A tyrosine in a loop between two strands marked one end of the binding site on the cell shape determination protein CcmA, from unclassified Pelagibacteraceae. The partner was an 86-residue minibinder. All structures and effects described here came from computational prediction, and real binding may differ.

Target sequence: MDENNTDMDENNTESVGDEIQSTPIDNDAKAVNIGSGVRVDGRIEGAETSDISGTLTGTLKSSNININSKGAFSGDMSGQEITISGSVDGEINSEDYLIVNNSANIKGVIEYNSLQVSYGARIQGTLRHRGSVQSYSPVSTDEVKEDEINENHEGDQ

Starting binder: GSEKPKIEIYPGGIVLPPLPGDVELDFQMNPDPNAKIEYEILADNVLRLIFSDEKKGYPPNNILVFSSAEELEYFVEALEEALKEQ

The two are predicted to dock like this:
Amino acid sequence: MDENNTDMDENNTESVGDEIQSTPIDNDAKAVNIGSGVRVDGRIEGAETSDISGTLTGTLKSSNININSKGAFSGDMSGQEITISGSVDGEINSEDYLIVNNSANIKGVIEYNSLQVSYGARIQGTLRHRGSVQSYSPVSTDEVKEDEINENHEGDQ
Amino acid sequence: GSEKPKIEIYPGGIVLPPLPGDVELDFQMNPDPNAKIEYEILADNVLRLIFSDEKKGYPPNNILVFSSAEELEYFVEALEEALKEQ
């Protein structure tokens, strides 16, 4: 049973101070880069950053996803912040930001919280806002302010 | 209403408001950021966006199908506001 999202031990706690000189932080252990011309079929999970310039088919879960202009993805994609400049066919689930750049071509279902669409972008399919539960509420908040405790609600409109 | 939806138009594109229902679309943003945006209501819940820039061409099909007429009116209200501020 391993469901503690409670990061009580931030793995960044040991790194101290002034090592701005250690340059190759780019060697972060949780990155995926798929270069142009590379084809991958499979499931990628657990990366913090995934940069796709080749072809990926399958499942991609990563906190940050960047589908570059030559990149192509087919399947199911989930992330916090997703930027699309290439082709995507399937499902996109963005929990925070979805940016669709001007050369993007998306087909399928897009679930989004914040969606930005650049001029030139192409989208075909379904947009679904993930915050729709709080969608609307025509609350007459100022009307029933007093003590309506003794009111019989017949559920009549 | 006090919770009017808001579409933001900026030099690089647009930001869509929270839309309560699903929207089906076949859509391409005009690549020219200077193209004017207009719209045409094709049915109670069907909207067409029109990017009028005859020198650049424009996508032939920019159709949005809303889950209800009320959702379309919600979107159009936001679009009208954004266009007025241009």
């Amino acid at each position: 049973m391993d469901e503690n999202n409670t990061d009580m031990d931030e793995n960044n706690t040991e790194s101290v101070g002034d090592e701005i000189q250690s340059t190759p932080i780019d060697n972060d252990a949780k990155a995926v880069n798929i270069g142009s011309g590379v084809r991958v079929d499979g499931r990628i999970e657990g990366a913090e950053t995934s940069d796709i310039s080749g072809t990926l088919t399958g499942t991609l879960k990563s906190s940050n996803i960047n589908i570059n202009s030559k990149g192509a993805f087919s399947g199911d994609m989930s992330g916090q912040e997703i930027t699309i400049s290439g082709s995507v066919d399937g499902e996109i689930n963005s929990e925070d930001y979805l940016i669709v750049n001007n050369s993007a071509n998306i087909k399928g279902v897009i679930e989004y919280n914040s969606l930005q669409v650049s001029y030139g972008a192409r989208i075909q399919g379904t947009l679904r806002h993930r915050g729709s539960v709080q969608s609307y509420s025509p609350v007459s908040t100022d009307e029933v302010k007093e003590d309506e405790i003794n009111e019989n609600h017949e559920g009549d409109q | 209403g006090s919770e009017k939806p808001k579409i933001e138009i900026y030099p690089g594109g647009i930001v869509l408001p929270p839309l309560p229902g699903d929207v089906e679309l076949d859509f391409q943003m005009n690549p020219d950021p200077n193209a004017k945006i207009e719209y045409e209501i094709l049915a109670d819940n069907v909207l067409r966006l029109i990017f009028s820039d005859e020198k650049k061409g424009y996508p032939p099909n920019n159709i949005l199908v809303f889950s209800s007429a009320e959702e379309l009116e919600y979107f159009v209200e936001a679009l009208e506001e954004a266009l007025k501020e241009q």

Below, residues numbered above 100 are the target's, and the rest the binder's. The binder paired its backbone with the target strands on both sides of the Tyr119 loop. Gly12, Ile14 and Leu16 hydrogen-bonded along the stretch from Tyr119 to Leu115, while Val23, Leu25 and Phe27 followed Leu127 to Ile123. Each trial altered the running best, initially the starting binder.

The first trial changed glycine 13 to threonine, methionine 29 to tyrosine and proline 33 to phenylalanine, and was predicted to be strongly deleterious. No reliable complex emerged. Met29 had lain along Val117 to Gly120, with Pro33 against Tyr119 and Gly13 nearby. Added bulk may have crowded the loop, though no single substitution could be blamed.

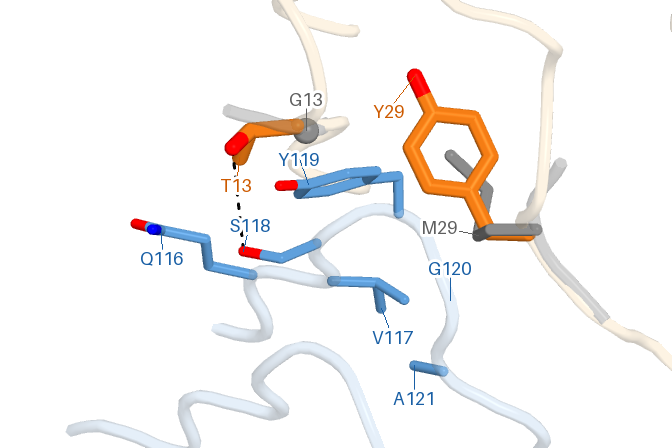
Methionine 29 to tyrosine and glycine 13 to threonine near Gln116 to Ala121, with old side chains gray, new ones orange and target residues blue. The close-ups each come from a single predicted structure, whose polar contacts are dashed; a bond that most other predictions lack is treated as absent in the text.

Changing valine 23 to phenylalanine and phenylalanine 27 to tyrosine was also predicted to be highly deleterious, leaving the binder's placement uncertain. These strand residues had made backbone hydrogen bonds to Leu127 and Ile123, respectively. Both replacements could still form such bonds, so the difficulty presumably lay in fitting a larger side chain.

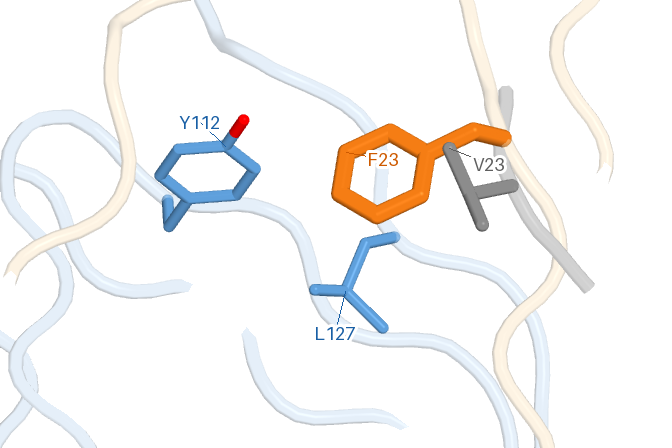
Valine 23 to phenylalanine beside Tyr112 and Leu127.

Glycine 12 to leucine with isoleucine 14 to arginine had a large deleterious effect in the prediction, and the complex could not be modelled convincingly. The original residues had paired with the backbones of Tyr119 and Val117. Leucine cannot adopt all of glycine's conformations, and arginine brought charge near a hydrophobic valine; either could have disturbed the pairing.

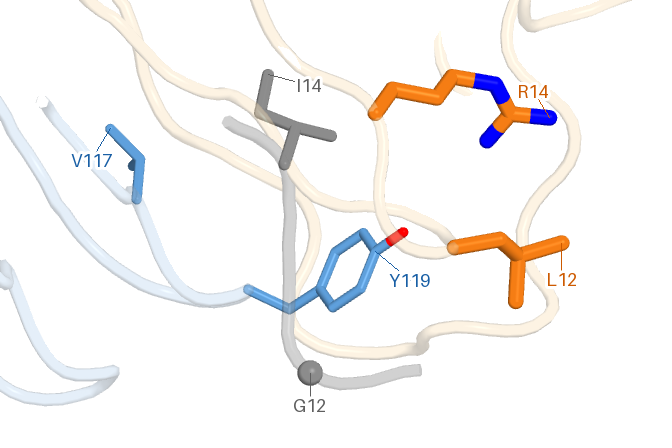
Glycine 12 to leucine and isoleucine 14 to arginine near Val117 and Tyr119, overlaid on the earlier pose.

The next trial combined glycine 13 to phenylalanine, glutamate 24 to threonine and leucine 25 to tyrosine, and was predicted to be deleterious. Phe13 reached Gln116 and Ser118, but Val15 lost its contact with Gln116. The shorter Thr24 gave up glutamate's hydrogen bond to Thr126. Tyr25 kept the backbone bond to Gly125 and contact with Leu127, yet lost leucine's fit against Ile123 and Thr126.

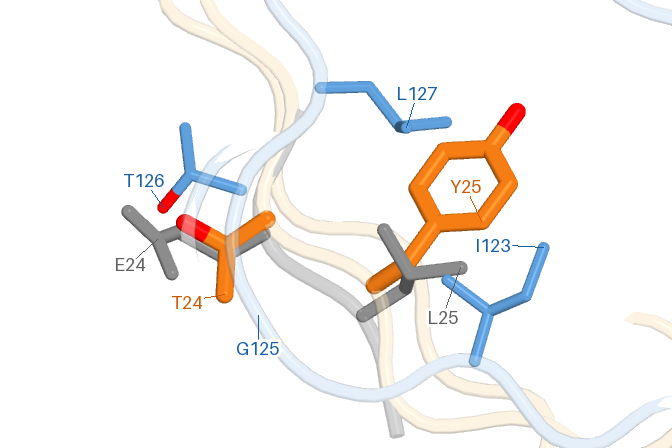
Leucine 25 to tyrosine and glutamate 24 to threonine with Ile123, Gly125, Thr126 and Leu127.

Methionine 29 to phenylalanine and proline 33 to alanine were together predicted to be deleterious. Ala33 still touched Tyr119. Phe29 retained Val117, Tyr119 and the backbone bond to Ala121, but both it and Asn30 lost their hydrogen bonds to Gly120. An aromatic ring at position 29 may have fitted this loop poorly.

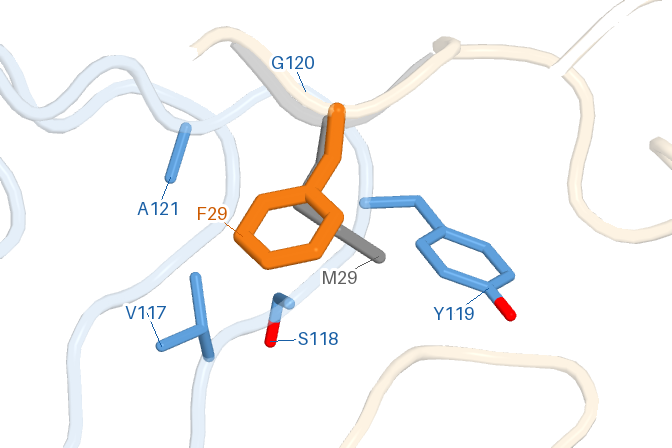
Methionine 29 to phenylalanine beside Val117 to Ala121.

The prediction for valine 23 to alanine with aspartate 26 to glutamate was deleterious too. Ala23 preserved the backbone bond to Leu127, and Glu26, like the aspartate, only grazed Ile123 and Gln124. Asn30 lost its bond to Gly120, but the local contacts explained little. Alanine's weaker preference for strands may have contributed.

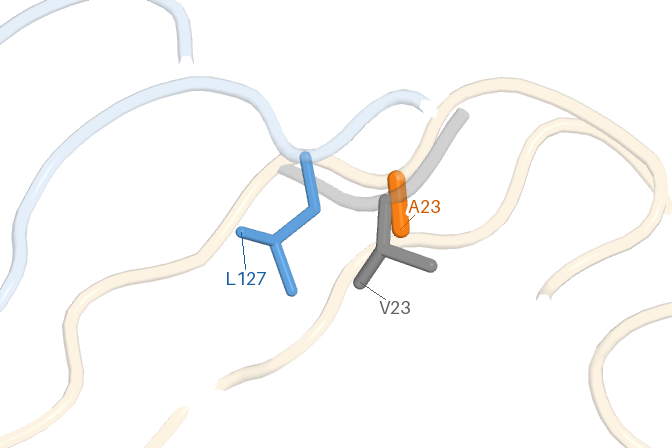
Valine 23 to alanine next to Leu127.

Replacing valine 23 with proline and glutamine 28 with asparagine was predicted to be severely deleterious, with no dependable binding arrangement. Proline lacks the amide hydrogen used in strand pairing, which plausibly undermined the link to Leu127. The side chain that had rested against Arg122 was also shortened at position 28.

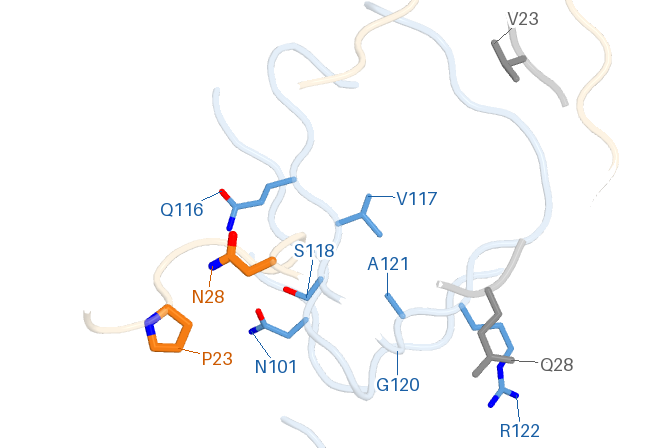
Glutamine 28 to asparagine and valine 23 to proline, overlaid on the earlier pose, with target residues including Gly120, Ala121 and Arg122.

Valine 23 to asparagine with leucine 25 to phenylalanine was likewise predicted to be strongly deleterious, and the binder found no well-defined position. Asparagine is polar and a poor strand former, while phenylalanine put a rigid ring where leucine had fitted against Ile123, Thr126 and Leu127. Every replacement of Val23 had accompanied a loss, although none was tested alone.

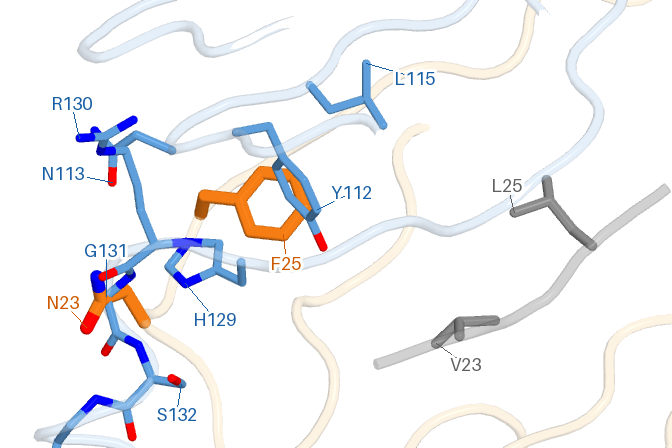
Leucine 25 to phenylalanine and valine 23 to asparagine, overlaid on the earlier pose, with target residues including Tyr112, Leu115 and His129.

Tyrosine 10 to arginine, proline 31 to asparagine and proline 33 to alanine made a combination predicted to be deleterious. Arg10 kept a hydrogen bond to Gln116 and added a backbone-mediated one to Tyr119, but lost the ring's close contact with Gln116. Asn31 remained peripheral, and Ala33 drew away from Tyr119. Removing the prolines may also have loosened the binder's loop.

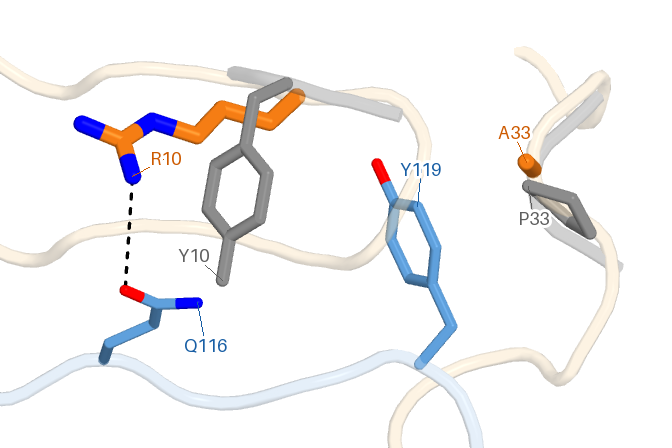
Tyrosine 10 to arginine and proline 33 to alanine near Gln116 and Tyr119, with the earlier binder overlaid on the new pose.

Aspartate 22 to glutamate, paired with leucine 25 to phenylalanine, was predicted to be highly deleterious and yielded no trustworthy complex. Asp22 had touched Thr126 and formed a salt bridge with Arg128. Glutamate conserved the charge, so suspicion fell more on the recurring Phe25, although the longer acid could also have mattered.

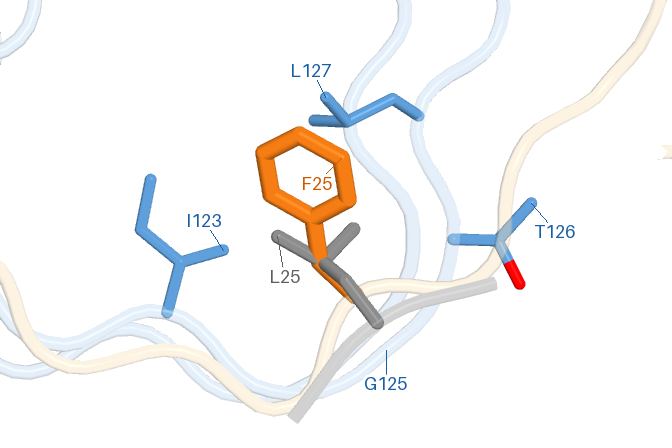
Leucine 25 to phenylalanine near Ile123 and Gly125 to Leu127, overlaid on the earlier pose.

With leucine 25 to phenylalanine and proline 31 to serine, the predicted effect was again strongly deleterious and the interface unresolved. Pro31 had merely skirted Tyr119 and Gly120. Phe25 was common to this and earlier collapses, suggesting that its ring fitted badly by Ile123 and Leu127. Size alone was an incomplete explanation, since Tyr25 had scored poorly yet stayed docked.

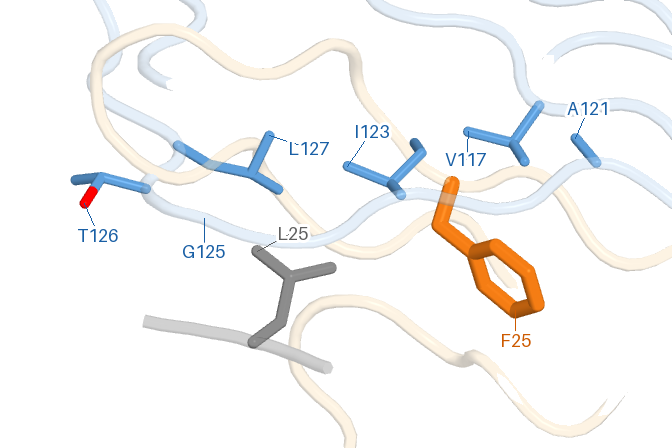
Leucine 25 to phenylalanine among Val117, Ile123 and Leu127, overlaid on the earlier pose.

Leucine 16 to phenylalanine with leucine 25 to alanine was predicted to be beneficial and became the running best. Phe16 kept its backbone bond and contact with Leu115 while extending to Val117 and Leu127, bridging hydrophobic residues of both target strands. Ala25 still bonded to Gly125 and touched Leu127, and Phe27 took over the contact with Ile123. The smaller residue may have made room for the ring, but their contributions were not separated.

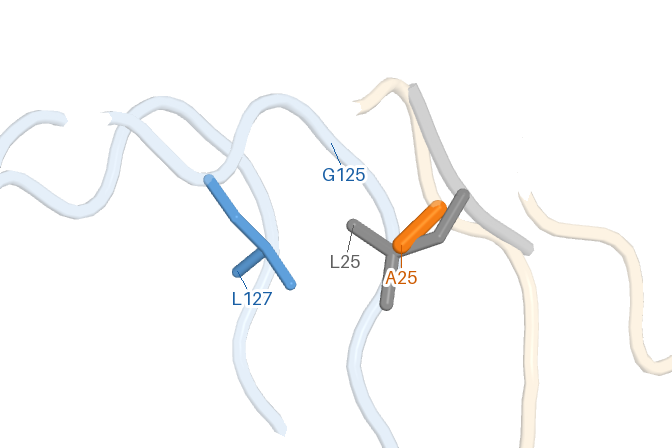
Leucine 25 to alanine beside Gly125 and Leu127, with the earlier binder overlaid on the new pose.

Phenylalanine 27 to tyrosine, methionine 29 to proline and valine 65 to lysine brought a further predicted benefit, and all were carried forward. Tyr27 kept its backbone bond to Ile123 and contact with Val117, so tyrosine was tolerable here despite its earlier showing alongside Phe23. Pro29 touched less of the target than methionine had, but held Tyr119 and a backbone bond to Gly120. Ile14 gained contact with Tyr119 as Pro33 lost it, and Gln28 reached Ala121. Proline may have fixed the loop in a useful shape. Lys65 made no lasting target contact.

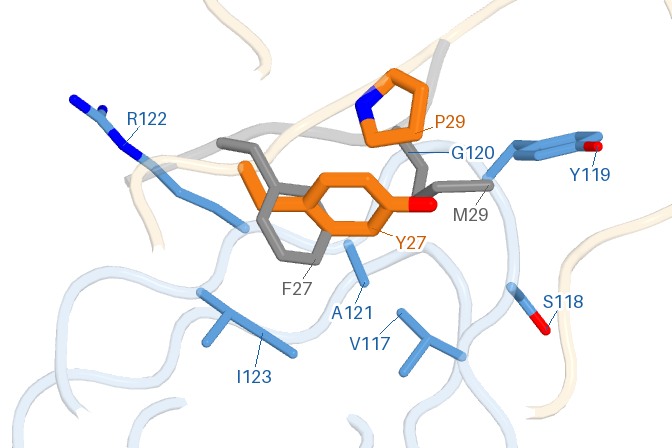
Methionine 29 to proline and phenylalanine 27 to tyrosine along Val117 to Ile123.

Proline 20 to phenylalanine with glutamine 28 to proline was predicted to be strongly deleterious. Phe20 lost a backbone-mediated hydrogen bond to Ser132. Pro28 gave up glutamine's bond to the Gly120 backbone and its close fit with Ala121 and Arg122, while Pro29 lost its hold on Tyr119 and Gly120. Consecutive prolines may have bent the loop away from its partners.

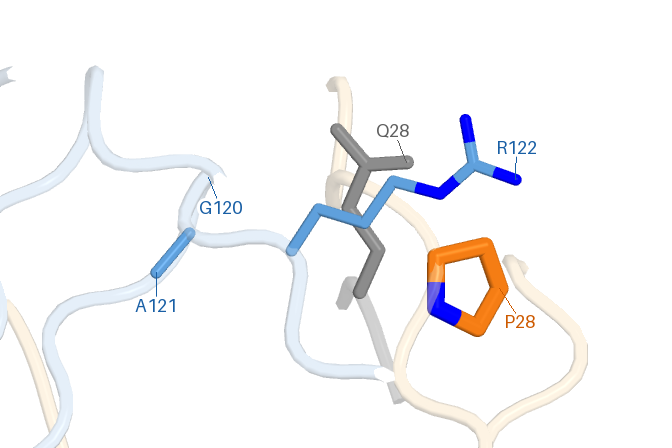
Glutamine 28 to proline near Gly120, Ala121 and Arg122.

A deleterious effect was predicted for proline 11 to aspartate, valine 15 to tyrosine and leucine 19 to threonine. Tyr15 lay against Gln116 as valine had, and positions 11 and 19 stayed marginal to the interface. Asn30 lost Gly120, and Pro31 shifted to it from Tyr119. These small rearrangements did not clearly explain the outcome.

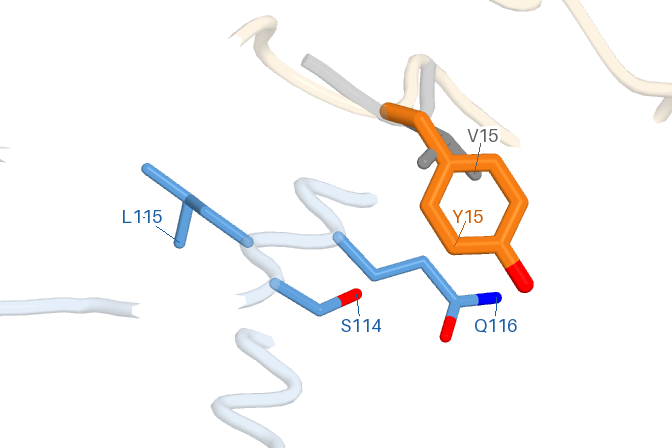
Valine 15 to tyrosine beside Ser114, Leu115 and Gln116.

Proline 20 to leucine and glutamate 71 to aspartate were predicted to be beneficial, giving a new running best. Leu20 lost the bond to Ser132, which was evidently dispensable, and Asp71, in the binder's helix, had no persistent target contact. The gains lay elsewhere: Leu19 settled against Tyr112 and Leu127, and Tyr10 added a hydrogen bond to Ser118. Releasing proline's constraint may have let Leu19 reach this hydrophobic patch.

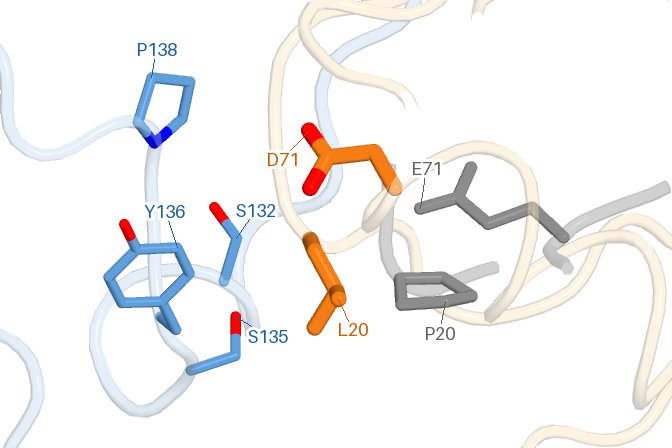
Proline 20 to leucine and glutamate 71 to aspartate, with Ser132, Ser135, Tyr136 and Pro138.

Changing glycine 13 to serine and proline 29 to glycine was predicted to be highly deleterious. Ser13 hydrogen-bonded to Gln116, apparently displacing Tyr10, which lost both Gln116 and Ser118. Gly29 formed backbone bonds with Tyr119 and Ala121, but surrendered the bond to Gly120 and proline's ring contact with Tyr119. New hydrogen bonds seemingly did not offset these losses and the added flexibility.

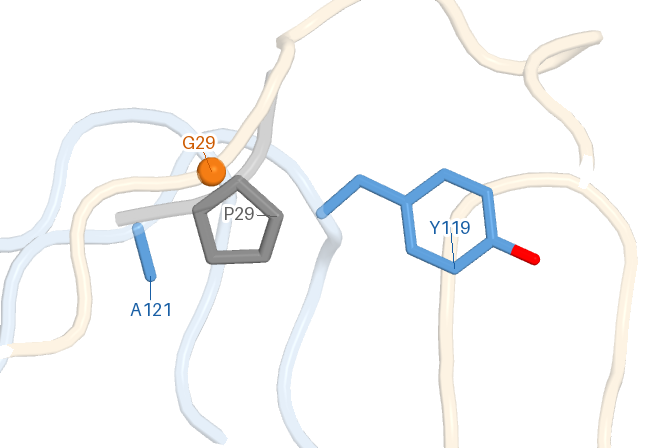
Proline 29 to glycine near Tyr119 and Ala121.

The best design overall carried Phe16, Leu20, Ala25, Tyr27, Pro29, Lys65 and Asp71. It was predicted to be far better than the start, with a confidently modelled interface.

Final binder: GSEKPKIEIYPGGIVFPPLLGDVEADYQPNPDPNAKIEYEILADNVLRLIFSDEKKGYPPNNILKFSSAEDLEYFVEALEEALKEQ

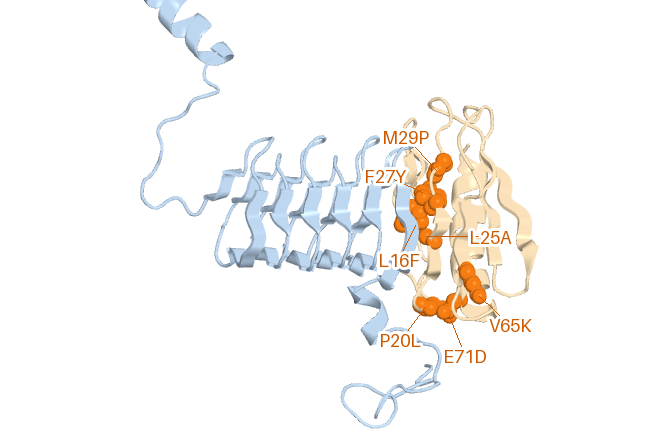
The final complex, with the target pale blue, the binder pale orange and side chains that differ from the start as orange spheres.

For this target, the predictions favored backbone pairing with both strands, through binder positions 12, 14 and 16 and positions 23, 25 and 27. They favored phenylalanine at 16 together with alanine at 25, and leucine at 19, to cover the hydrophobic surface around Leu127. Around the Tyr119 loop, the preferred design had Ile14, an aromatic residue at 27, Gln28 and Pro29. Tyr10 supplied hydrogen bonds to Gln116 and Ser118, Glu24 bonded to Thr126, and Asp22 balanced the charge of Arg128.

Since substitutions were always tested in groups, the cautions are inferences. The predictions favored keeping glycine at 12 and 13 and valine at 23, and avoiding aromatic rings at 25 and 29, glycine at 29, and proline at 28.